# Reshaping a minibinder against a bacterial deaminase-domain protein

The starting design is an 87-residue minibinder that lays its second and third helices against a bacterial CMP/dCMP-type deaminase domain-containing protein. All structures and shifts in binding described here are computed, not measured.

Target sequence: MNSFDIEQLKSAIAVARQAREHGNHPFGAILVDKNNQVLLSAENTVLTGHDCTGHAETNLVRMATQRYSSVELADCTLYSSTDPCAMCAGAIYWSGIKRVVFALSEIDLYEIVGPSPDHLYLPCREVFSHSQRKIEVLGPEPLLEKEAREVHSGFWTTA

Starting design: VLEKIRRAARKALAKAGSPEDRRRIRQQARDLEAYARYLLKKIAKLRRKIKKAKKKGDKKRVEDLEIYLKIAEVLLENAVYLIVPEQ

This is the structural model for those sequences.
Amino acid sequence: MNSFDIEQLKSAIAVARQAREHGNHPFGAILVDKNNQVLLSAENTVLTGHDCTGHAETNLVRMATQRYSSVELADCTLYSSTDPCAMCAGAIYWSGIKRVVFALSEIDLYEIVGPSPDHLYLPCREVFSHSQRKIEVLGPEPLLEKEAREVHSGFWTTA
Amino acid sequence: VLEKIRRAARKALAKAGSPEDRRRIRQQARDLEAYARYLLKKIAKLRRKIKKAKKKGDKKRVEDLEIYLKIAEVLLENAVYLIVPEQ
């Protein structure tokens, strides 16, 4: 993972913080093209949208595929604050995006959130291993672990 | 697990039909080795946390941590099967 990727992950974490400030789960994603230009950002909108599919990565893919061809998206990188869930991995697959980079691991997330029947323990790497396309996955990033955890601080306090 | 990932990568490289596929397989193997090293470190930390929680008699925390340890162990075991040749 290069220094540009690390800077983009910091931006995705900032989007996650914005999602939390807007009343949603603290998850964020950005899309960057082959020329290192940020094309799109997306927040989690599950709570405010009343939409269980309103994950940051799925929202990002929806917007991206409305604006860009799969050929254009094949040269893009999706940066996520957290390892994409199985639903988001499927969305990324169908978009044509071939590079995914994330900051916080699924295990670290589960430690923060606590045990839940809503957790589907299927990381994006395993989803993509069934792909006819090669999708490059980079993450988690240990240098950002503290920063990536901090956006969740006090959010998932159990009822 | 690291040697198993290297072996799987060598098998995939032997079947690769192009220089582009070979480059991608090598990059995938490097990422998977880094991921496996991360998982090994995480497993070690979880085991230390479990030992500490057992000493305190915190049964709920032990139960929770053992779930996360099991997940990490399964992910590490599965990492060797994540090498995918380019189609």
């Amino acid at each position: 993972m290069n220094s540009f990727d690390i800077e983009q992950l910091k931006s995705a974490i900032a989007v996650a913080r914005q999602a939390r400030e807007h009343g949603n789960h603290p998850f964020g994603a950005i899309l960057v093209d082959k020329n290192n230009q940020v094309l799109l950002s997306a927040e989690n909108t599950v709570l405010t949208g009343h939409d269980c599919t309103g994950h940051a990565e799925t929202n990002l893919v929806r917007m991206a595929t409305q604006r860009y061809s799969s050929v254009e998206l094949a040269d893009c990188t999706l940066y996520s604050s957290t390892d994409p869930c199985a639903m988001c991995a499927g969305a990324i697959y169908w978009s044509g995006i071939k590079r995914v980079v994330f900051a916080l691991s699924e295990i670290d997330l589960y430690e923060i959130v606590g045990p839940s029947p809503d957790h589907l323990y299927l990381p994006c790497r395993e989803v993509f291993s069934h792909s006819q396309r090669k999708i490059e996955v980079l993450g988690p990033e240990p240098l950002l672990e503290k920063e990536a955890r901090e956006v969740h601080s006090g959010f998932w306090t159990t009822a | 697990v690291l040697e198993k990932i290297r072996r799987a990568a060598r098998k995939a490289l032997a079947k690769a039909g192009s220089p582009e596929d070979r480059r991608r397989i090598r990059q995938q193997a490097r990422d998977l080795e880094a991921y496996a090293r991360y998982l090994l470190k995480k497993i070690a930390k979880l085991r230390r946390k479990i030992k500490k929680a057992k000493k305190k008699g915190d049964k709920k925390r032990v139960e929770d941590l053992e779930i996360y340890l099991k997940i990490a162990e399964v992910l590490l075991e599965n990492a060797v099967y994540l090498i995918v040749p380019e189609q």

Every residue numbered above 100 belongs to the target, and all others mentioned belong to the binder. Along helix 2, Arg24 rests on the target's Lys134, Asp31 on Leu138, and Tyr35 and Tyr38 on Pro140, while Lys42 and Lys49 reach the acidic patch of Asp108 and Glu111. Helix 3 sets Tyr68 against the target's Tyr110, Ile71 against Tyr121, and Leu75 against Ile107 and Pro123. Beyond it, Leu82 meets Arg125 from a loop.

## Round 1: Ile71Ala

The change shortens the helix 3 isoleucine that leans on the target's Tyr121. It is predicted to be harmful, so the starting sequence remains the working design. The variant has no reliable placement on the target; alanine may be too short to cover the ring.

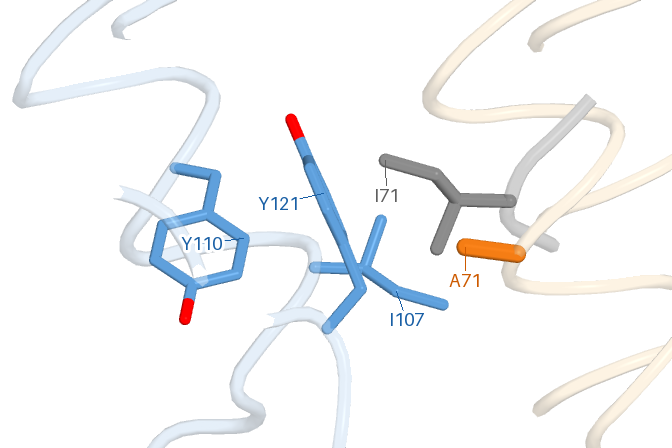
Ile71Ala near Ile107, Tyr110 and Tyr121, with the old side chain gray, the new one orange and target residues blue. Throughout, dashed lines are the polar contacts of just the one model drawn; some don't hold up in repeat predictions, and the text doesn't count them.

## Round 2: Lys42Arg, Leu82Ile, Gln87Leu

Lys42 lies against the target's Ile107 and forms salt bridges with Asp108 and Glu111, close to the positive Arg149. Leu82 contacts Arg125, and Gln87 grazes Gln132. With all three replaced, predicted binding is reduced, and the set is dropped. The modelled complex is too uncertain to show new contacts or identify the costly change.

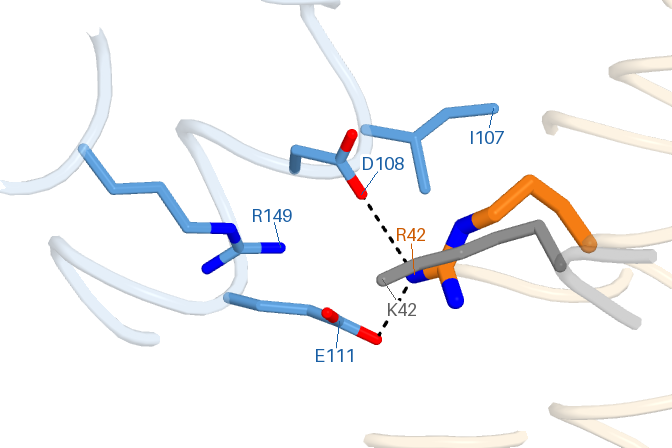
Lys42Arg beside the target's Ile107, Asp108, Glu111 and Arg149.

## Round 3: Asp31Trp, Lys42Tyr, Leu75Lys

Asp31 sits on the target's Leu138, Lys42 at the acidic patch, and Leu75 on Ile107 and Pro123. The variant is predicted to bind more weakly and is not kept. No dependable binding mode emerges. Giving up salt bridges and putting a charge against nonpolar side chains are both plausible costs.

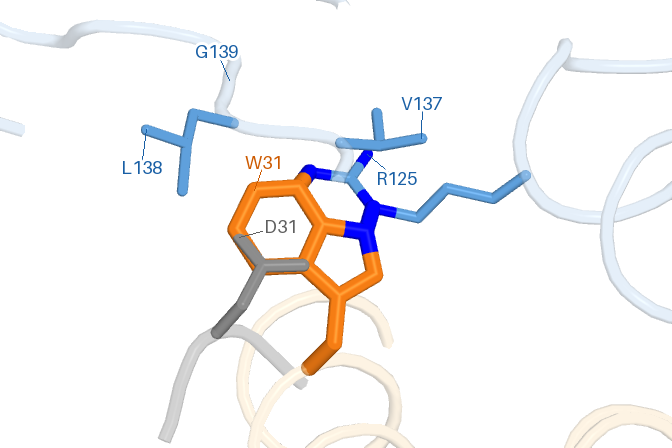
Asp31Trp with the target's Arg125, Val137, Leu138 and Gly139.

## Round 4: Leu65Tyr

Leu65, on helix 3, only brushes the target's Glu111. Predicted binding is essentially unchanged, and leucine stays. The tyrosine finds no consistent partner, which suggests that this position lies at the margin of the interface.

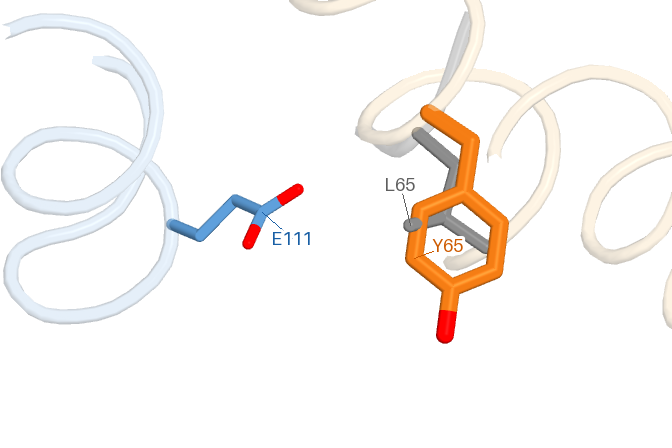
Leu65Tyr and the target's Glu111.

## Round 5: Arg24Phe

Arg24, on helix 2, lies along the target's Lys134. With phenylalanine here, the binder is predicted to bind more tightly, and this becomes the working design.

The ring covers Lys134 and extends to Ile135 and Glu136, where a target loop runs into a strand. The binder's Asp21 also gains a salt bridge to Lys134. Phenylalanine probably suits the lysine's hydrocarbon stem, offering a flat surface without arginine's competing positive charge.

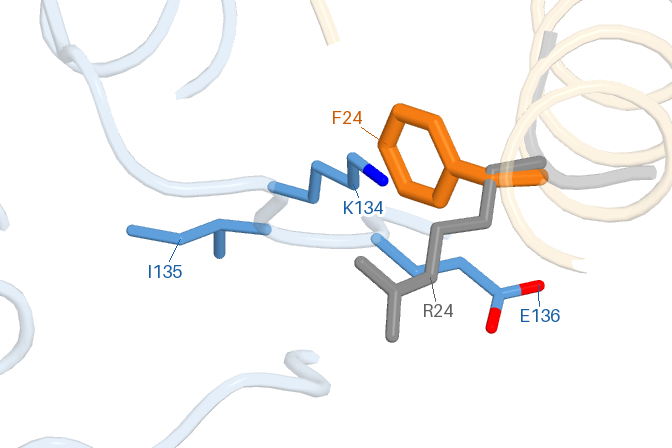
Arg24Phe alongside the target's Lys134, Ile135 and Glu136.

## Round 6: Phe24Tyr, Tyr68Arg

Phe24 spans the target's Lys134 to Glu136. Tyr68 hydrogen-bonds to the backbone of Tyr110 and nestles against Tyr110, Glu111 and Pro115. Together the changes are predicted to be harmful, and neither is retained.

Tyr24 touches only Lys134. Arg68 still contacts Tyr110 but trades the backbone bond for a salt bridge to Glu111. The binder's Lys42 loses Glu111 and Ile107 while picking up Glu145, and Asp64 leaves Pro115. The arginine may simply compete with Lys42 for its partner, though the reduced contact at position 24 could also matter.

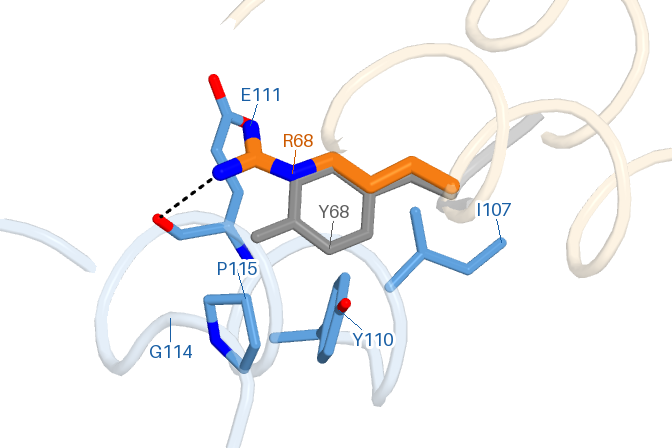
Tyr68Arg among the target's Ile107, Tyr110, Glu111 and Pro115.

## Round 7: Asp21Lys, Phe24Tyr, Ile71Ala

Asp21 pairs with the target's Lys134, Phe24 covers the same lysine, and Ile71 meets Tyr121. Predicted binding is sharply reduced, so the working design stands. The variant cannot be placed with confidence. Lys21 would be expected to repel Lys134, and Ile71Ala was already unfavorable alone.

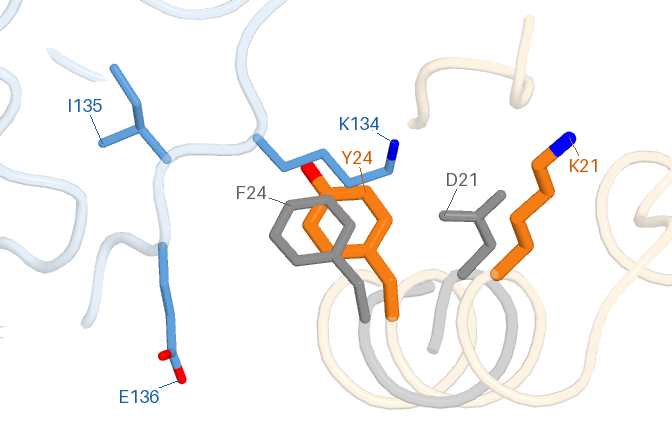
Phe24Tyr and Asp21Lys near the target's Lys134, Ile135 and Glu136.

## Round 8: Phe24Leu, Asp31Arg

Both positions face the target's strand: Phe24 reaches Glu136, and Asp31 rests on Leu138 with its charge near that same glutamate. The pair is predicted to be very harmful and is discarded. Without a trustworthy arrangement to inspect, the lost ring and the added length of arginine both remain suspects.

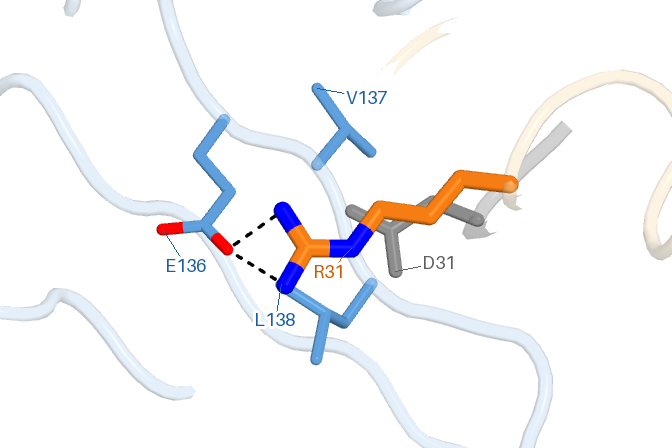
Asp31Arg with the target's Glu136, Val137 and Leu138.

## Round 9: Asp31Asn, Val84Arg

Asp31 still holds a negative charge near the target's Glu136, while the loop residue Val84 has no regular partner. Predicted binding is improved, and both changes enter the working design.

Asn31 hydrogen-bonds to Glu136, although Phe24 loses its contact there, and Arg84 just skims His130. The amide is the likelier contributor, since it turns a repulsion into a hydrogen bond at nearly the same size, but the changes are not tested separately.

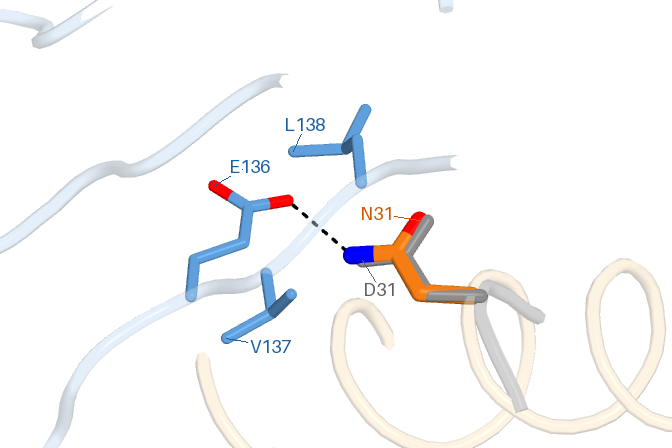
Asp31Asn beside the target's Glu136, Val137 and Leu138.

## Round 10: Asp64Glu, Arg84Glu

Asp64 rests on the target's Pro115, and Arg84 has its glancing contact with His130. The changes are predicted to be harmless but bring no clear gain, and are not adopted.

Glu64 keeps Pro115, and Glu84 makes no lasting contact. Elsewhere Ile71 gains Ile107, while Tyr68 loses Pro115 and Leu82 loses Glu126. Tolerance of the reversal suggests that charge matters little at position 84.

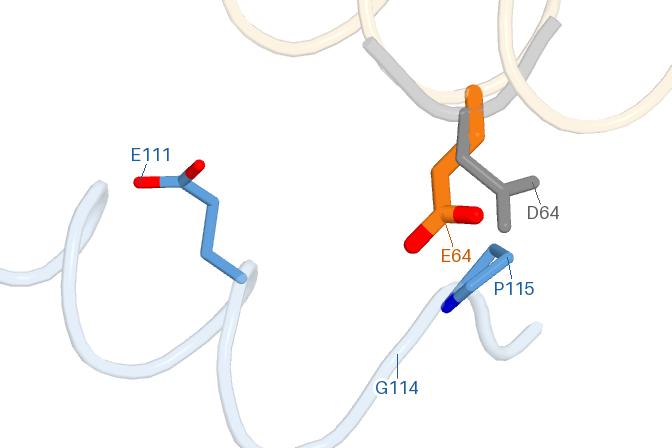
Asp64Glu near the target's Glu111, Gly114 and Pro115.

## Round 11: Lys42Asp, Ile71Met

Lys42 bridges to the target's Asp108 and Glu111, and Ile71 abuts Tyr121. This variant is predicted to bind much more weakly and is set aside.

Asp42 loses the bridges and puts a negative charge beside Asp108, probably the main penalty. Tyr38 also loses its hydrogen bond to Ser105. Met71 spreads over Glu106, Ile107, Tyr110 and Tyr121, and Lys45 pairs with Glu145, but these added contacts evidently do not compensate.

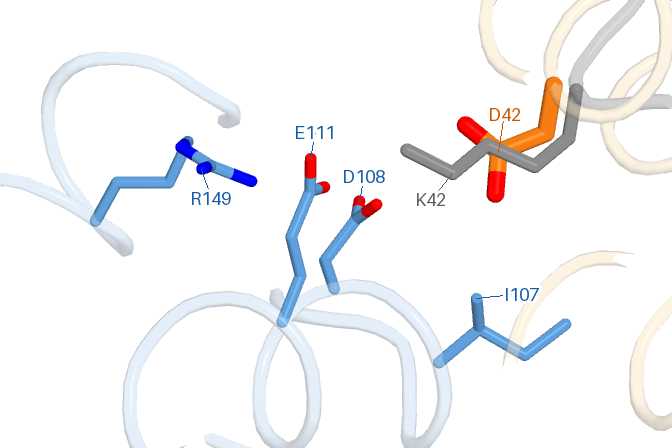
Lys42Asp with the target's Ile107, Asp108, Glu111 and Arg149.

## Round 12: Asp21Pro, Gln27Asn, Leu32His

On helix 2, Asp21 pairs with the target's Lys134, Gln27 lies against Glu136, and Leu32 scarcely reaches Arg125. Predicted binding is greatly reduced, and none of the changes survives. The binder's position becomes uncertain. Proline cannot make the salt bridge and, lacking a backbone amide hydrogen, may disturb the helix; the other changes could contribute too.

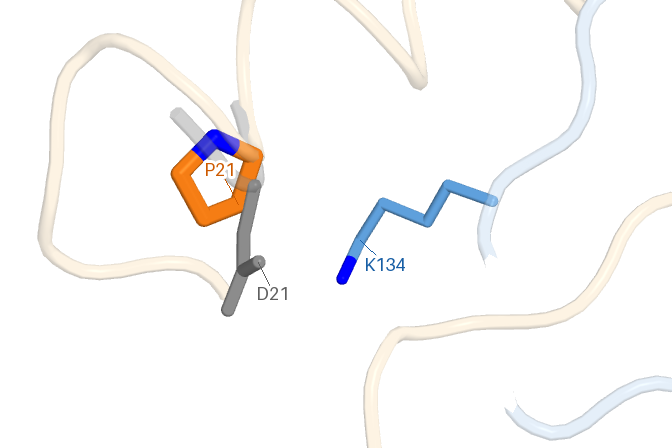
Asp21Pro and the target's Lys134.

## Round 13: Ile67Leu, Leu75Tyr, Leu82Met

Ile67 touches the target's Pro115, Leu75 covers Ile107 and Pro123, and Leu82 lies on Arg125 and Glu126. The combination is predicted to be helpful, and all three join the working design.

Tyr75 keeps leucine's contacts, adds Tyr121, and hydrogen-bonds to Glu106 and the backbone of Leu122. Met82 extends to Ser129. Leu67 only grazes Tyr121, and some packing is lost elsewhere, including Tyr68 on Pro115. Tyrosine seems well matched to a nonpolar patch bordered by polar groups, though its share of the gain is not isolated.

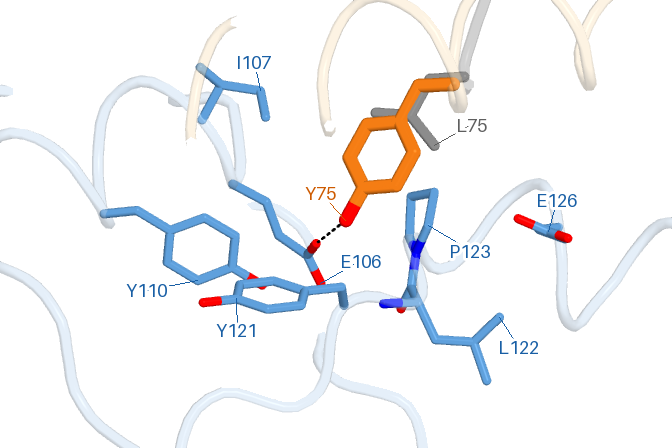
Leu75Tyr among the target's Glu106, Ile107, Tyr121, Leu122 and Pro123.

## Round 14: Asn31Ile, Lys49Arg

Asn31 hydrogen-bonds to the target's Glu136 and rests on Leu138, while Lys49 pairs with Glu111. The altered binder is predicted to bind more weakly, so both residues stay as they are.

Arg49 preserves the salt bridge. Ile31 touches Glu136 and Leu138 but offers no side-chain hydrogen bond, and Phe24 slips off Ile135. The likely cost is a nonpolar group against a carboxylate that previously had a partner.

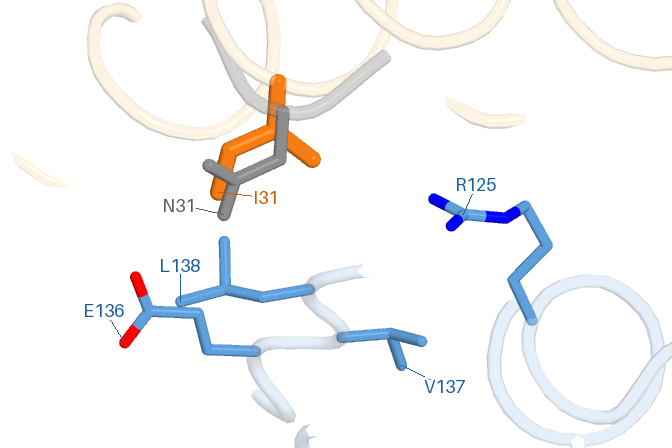
Asn31Ile near the target's Arg125, Glu136, Val137 and Leu138.

## Round 15: Tyr38Trp, Asn78Arg

Tyr38 lies on the target's Pro140 and hydrogen-bonds to Ser105 and Asp108; Asn78 hydrogen-bonds to Glu126. Predicted binding is about unchanged, and the working design is kept.

Trp38 contacts the same residues without the hydrogen bonds, while Arg78 forms a salt bridge with Glu126. A loss and a gain may cancel, or both positions may be tolerant.

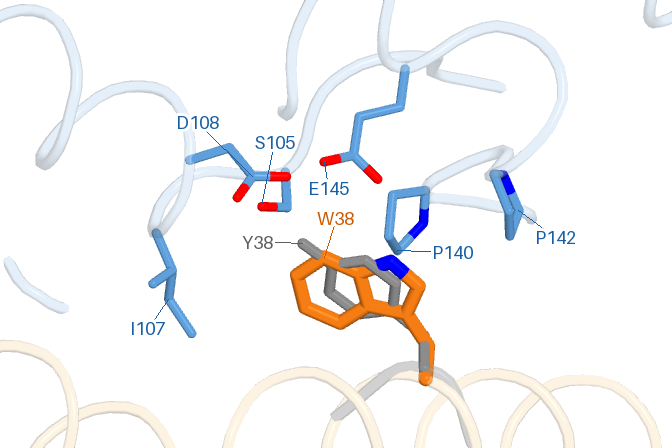
Tyr38Trp with the target's Ser105, Asp108, Pro140 and Pro142.

## Round 16: Asp21Asn, Lys45Arg

Asp21 has its salt bridge to the target's Lys134, and Lys45 lightly meets Glu145. The changes are predicted to be harmless, with no clear benefit, and are not carried forward. Asn21 hydrogen-bonds to Lys134, apparently an adequate substitute, and Arg45 remains at the fringe near Glu145.

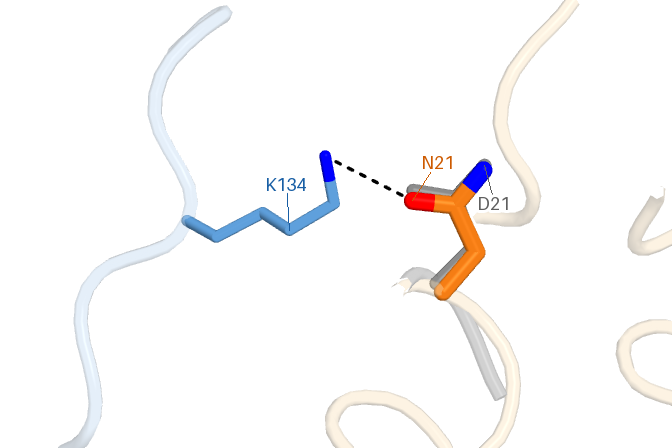
Asp21Asn beside the target's Lys134.

## The final design and what the target wants

The best design is the one from round 13, carrying Arg24Phe, Asp31Asn, Ile67Leu, Leu75Tyr, Leu82Met and Val84Arg. It is predicted to bind far more tightly than the start, with a confidently modelled interface in which Arg84 also hydrogen-bonds to the backbone of the target's Ser129.

Final design: VLEKIRRAARKALAKAGSPEDRRFIRQQARNLEAYARYLLKKIAKLRRKIKKAKKKGDKKRVEDLELYLKIAEVYLENAVYMIRPEQ

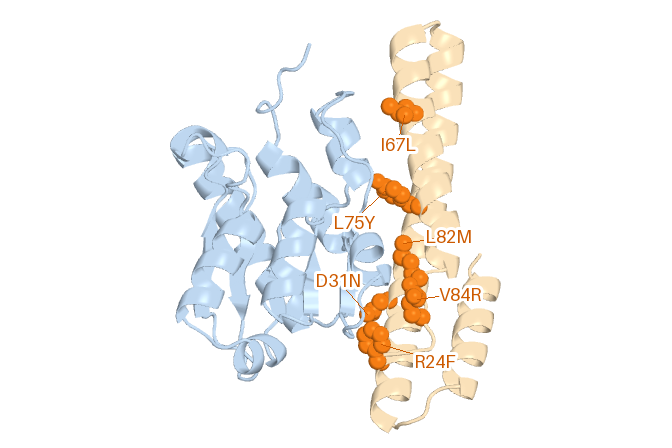
The whole final complex, with the target pale blue, the binder pale orange and side chains that differ from the start as orange spheres.

On binder helix 2, the predictions favor phenylalanine at 24 against the target's Lys134 and Ile135, the only gain traced to a single change. They also favor aspartate or asparagine at 21 for Lys134, a small neutral hydrogen-bond donor at 31 for Glu136, and lysines at 42 and 49 for the acidic patch. Aromatic rings at 35 and 38 cover Pro140.

On helix 3 and the following loop, the favored arrangement has Tyr68 bonded to the target's Tyr110 backbone, isoleucine at 71 against Tyr121, and tyrosine at 75 to combine packing with hydrogen bonds. A polar residue at 78 serves Glu126, and Met82 reaches from Arg125 to Ser129. Binder positions 45, 64, 65 and 84 appear tolerant of the changes tried.

The predictions argue against alanine at 71. With less certainty, because these changes came in combinations, they also disfavor replacing Phe24, Lys42 or Tyr68, putting lysine or proline at 21, enlarging residue 31, and placing a positive charge at 75.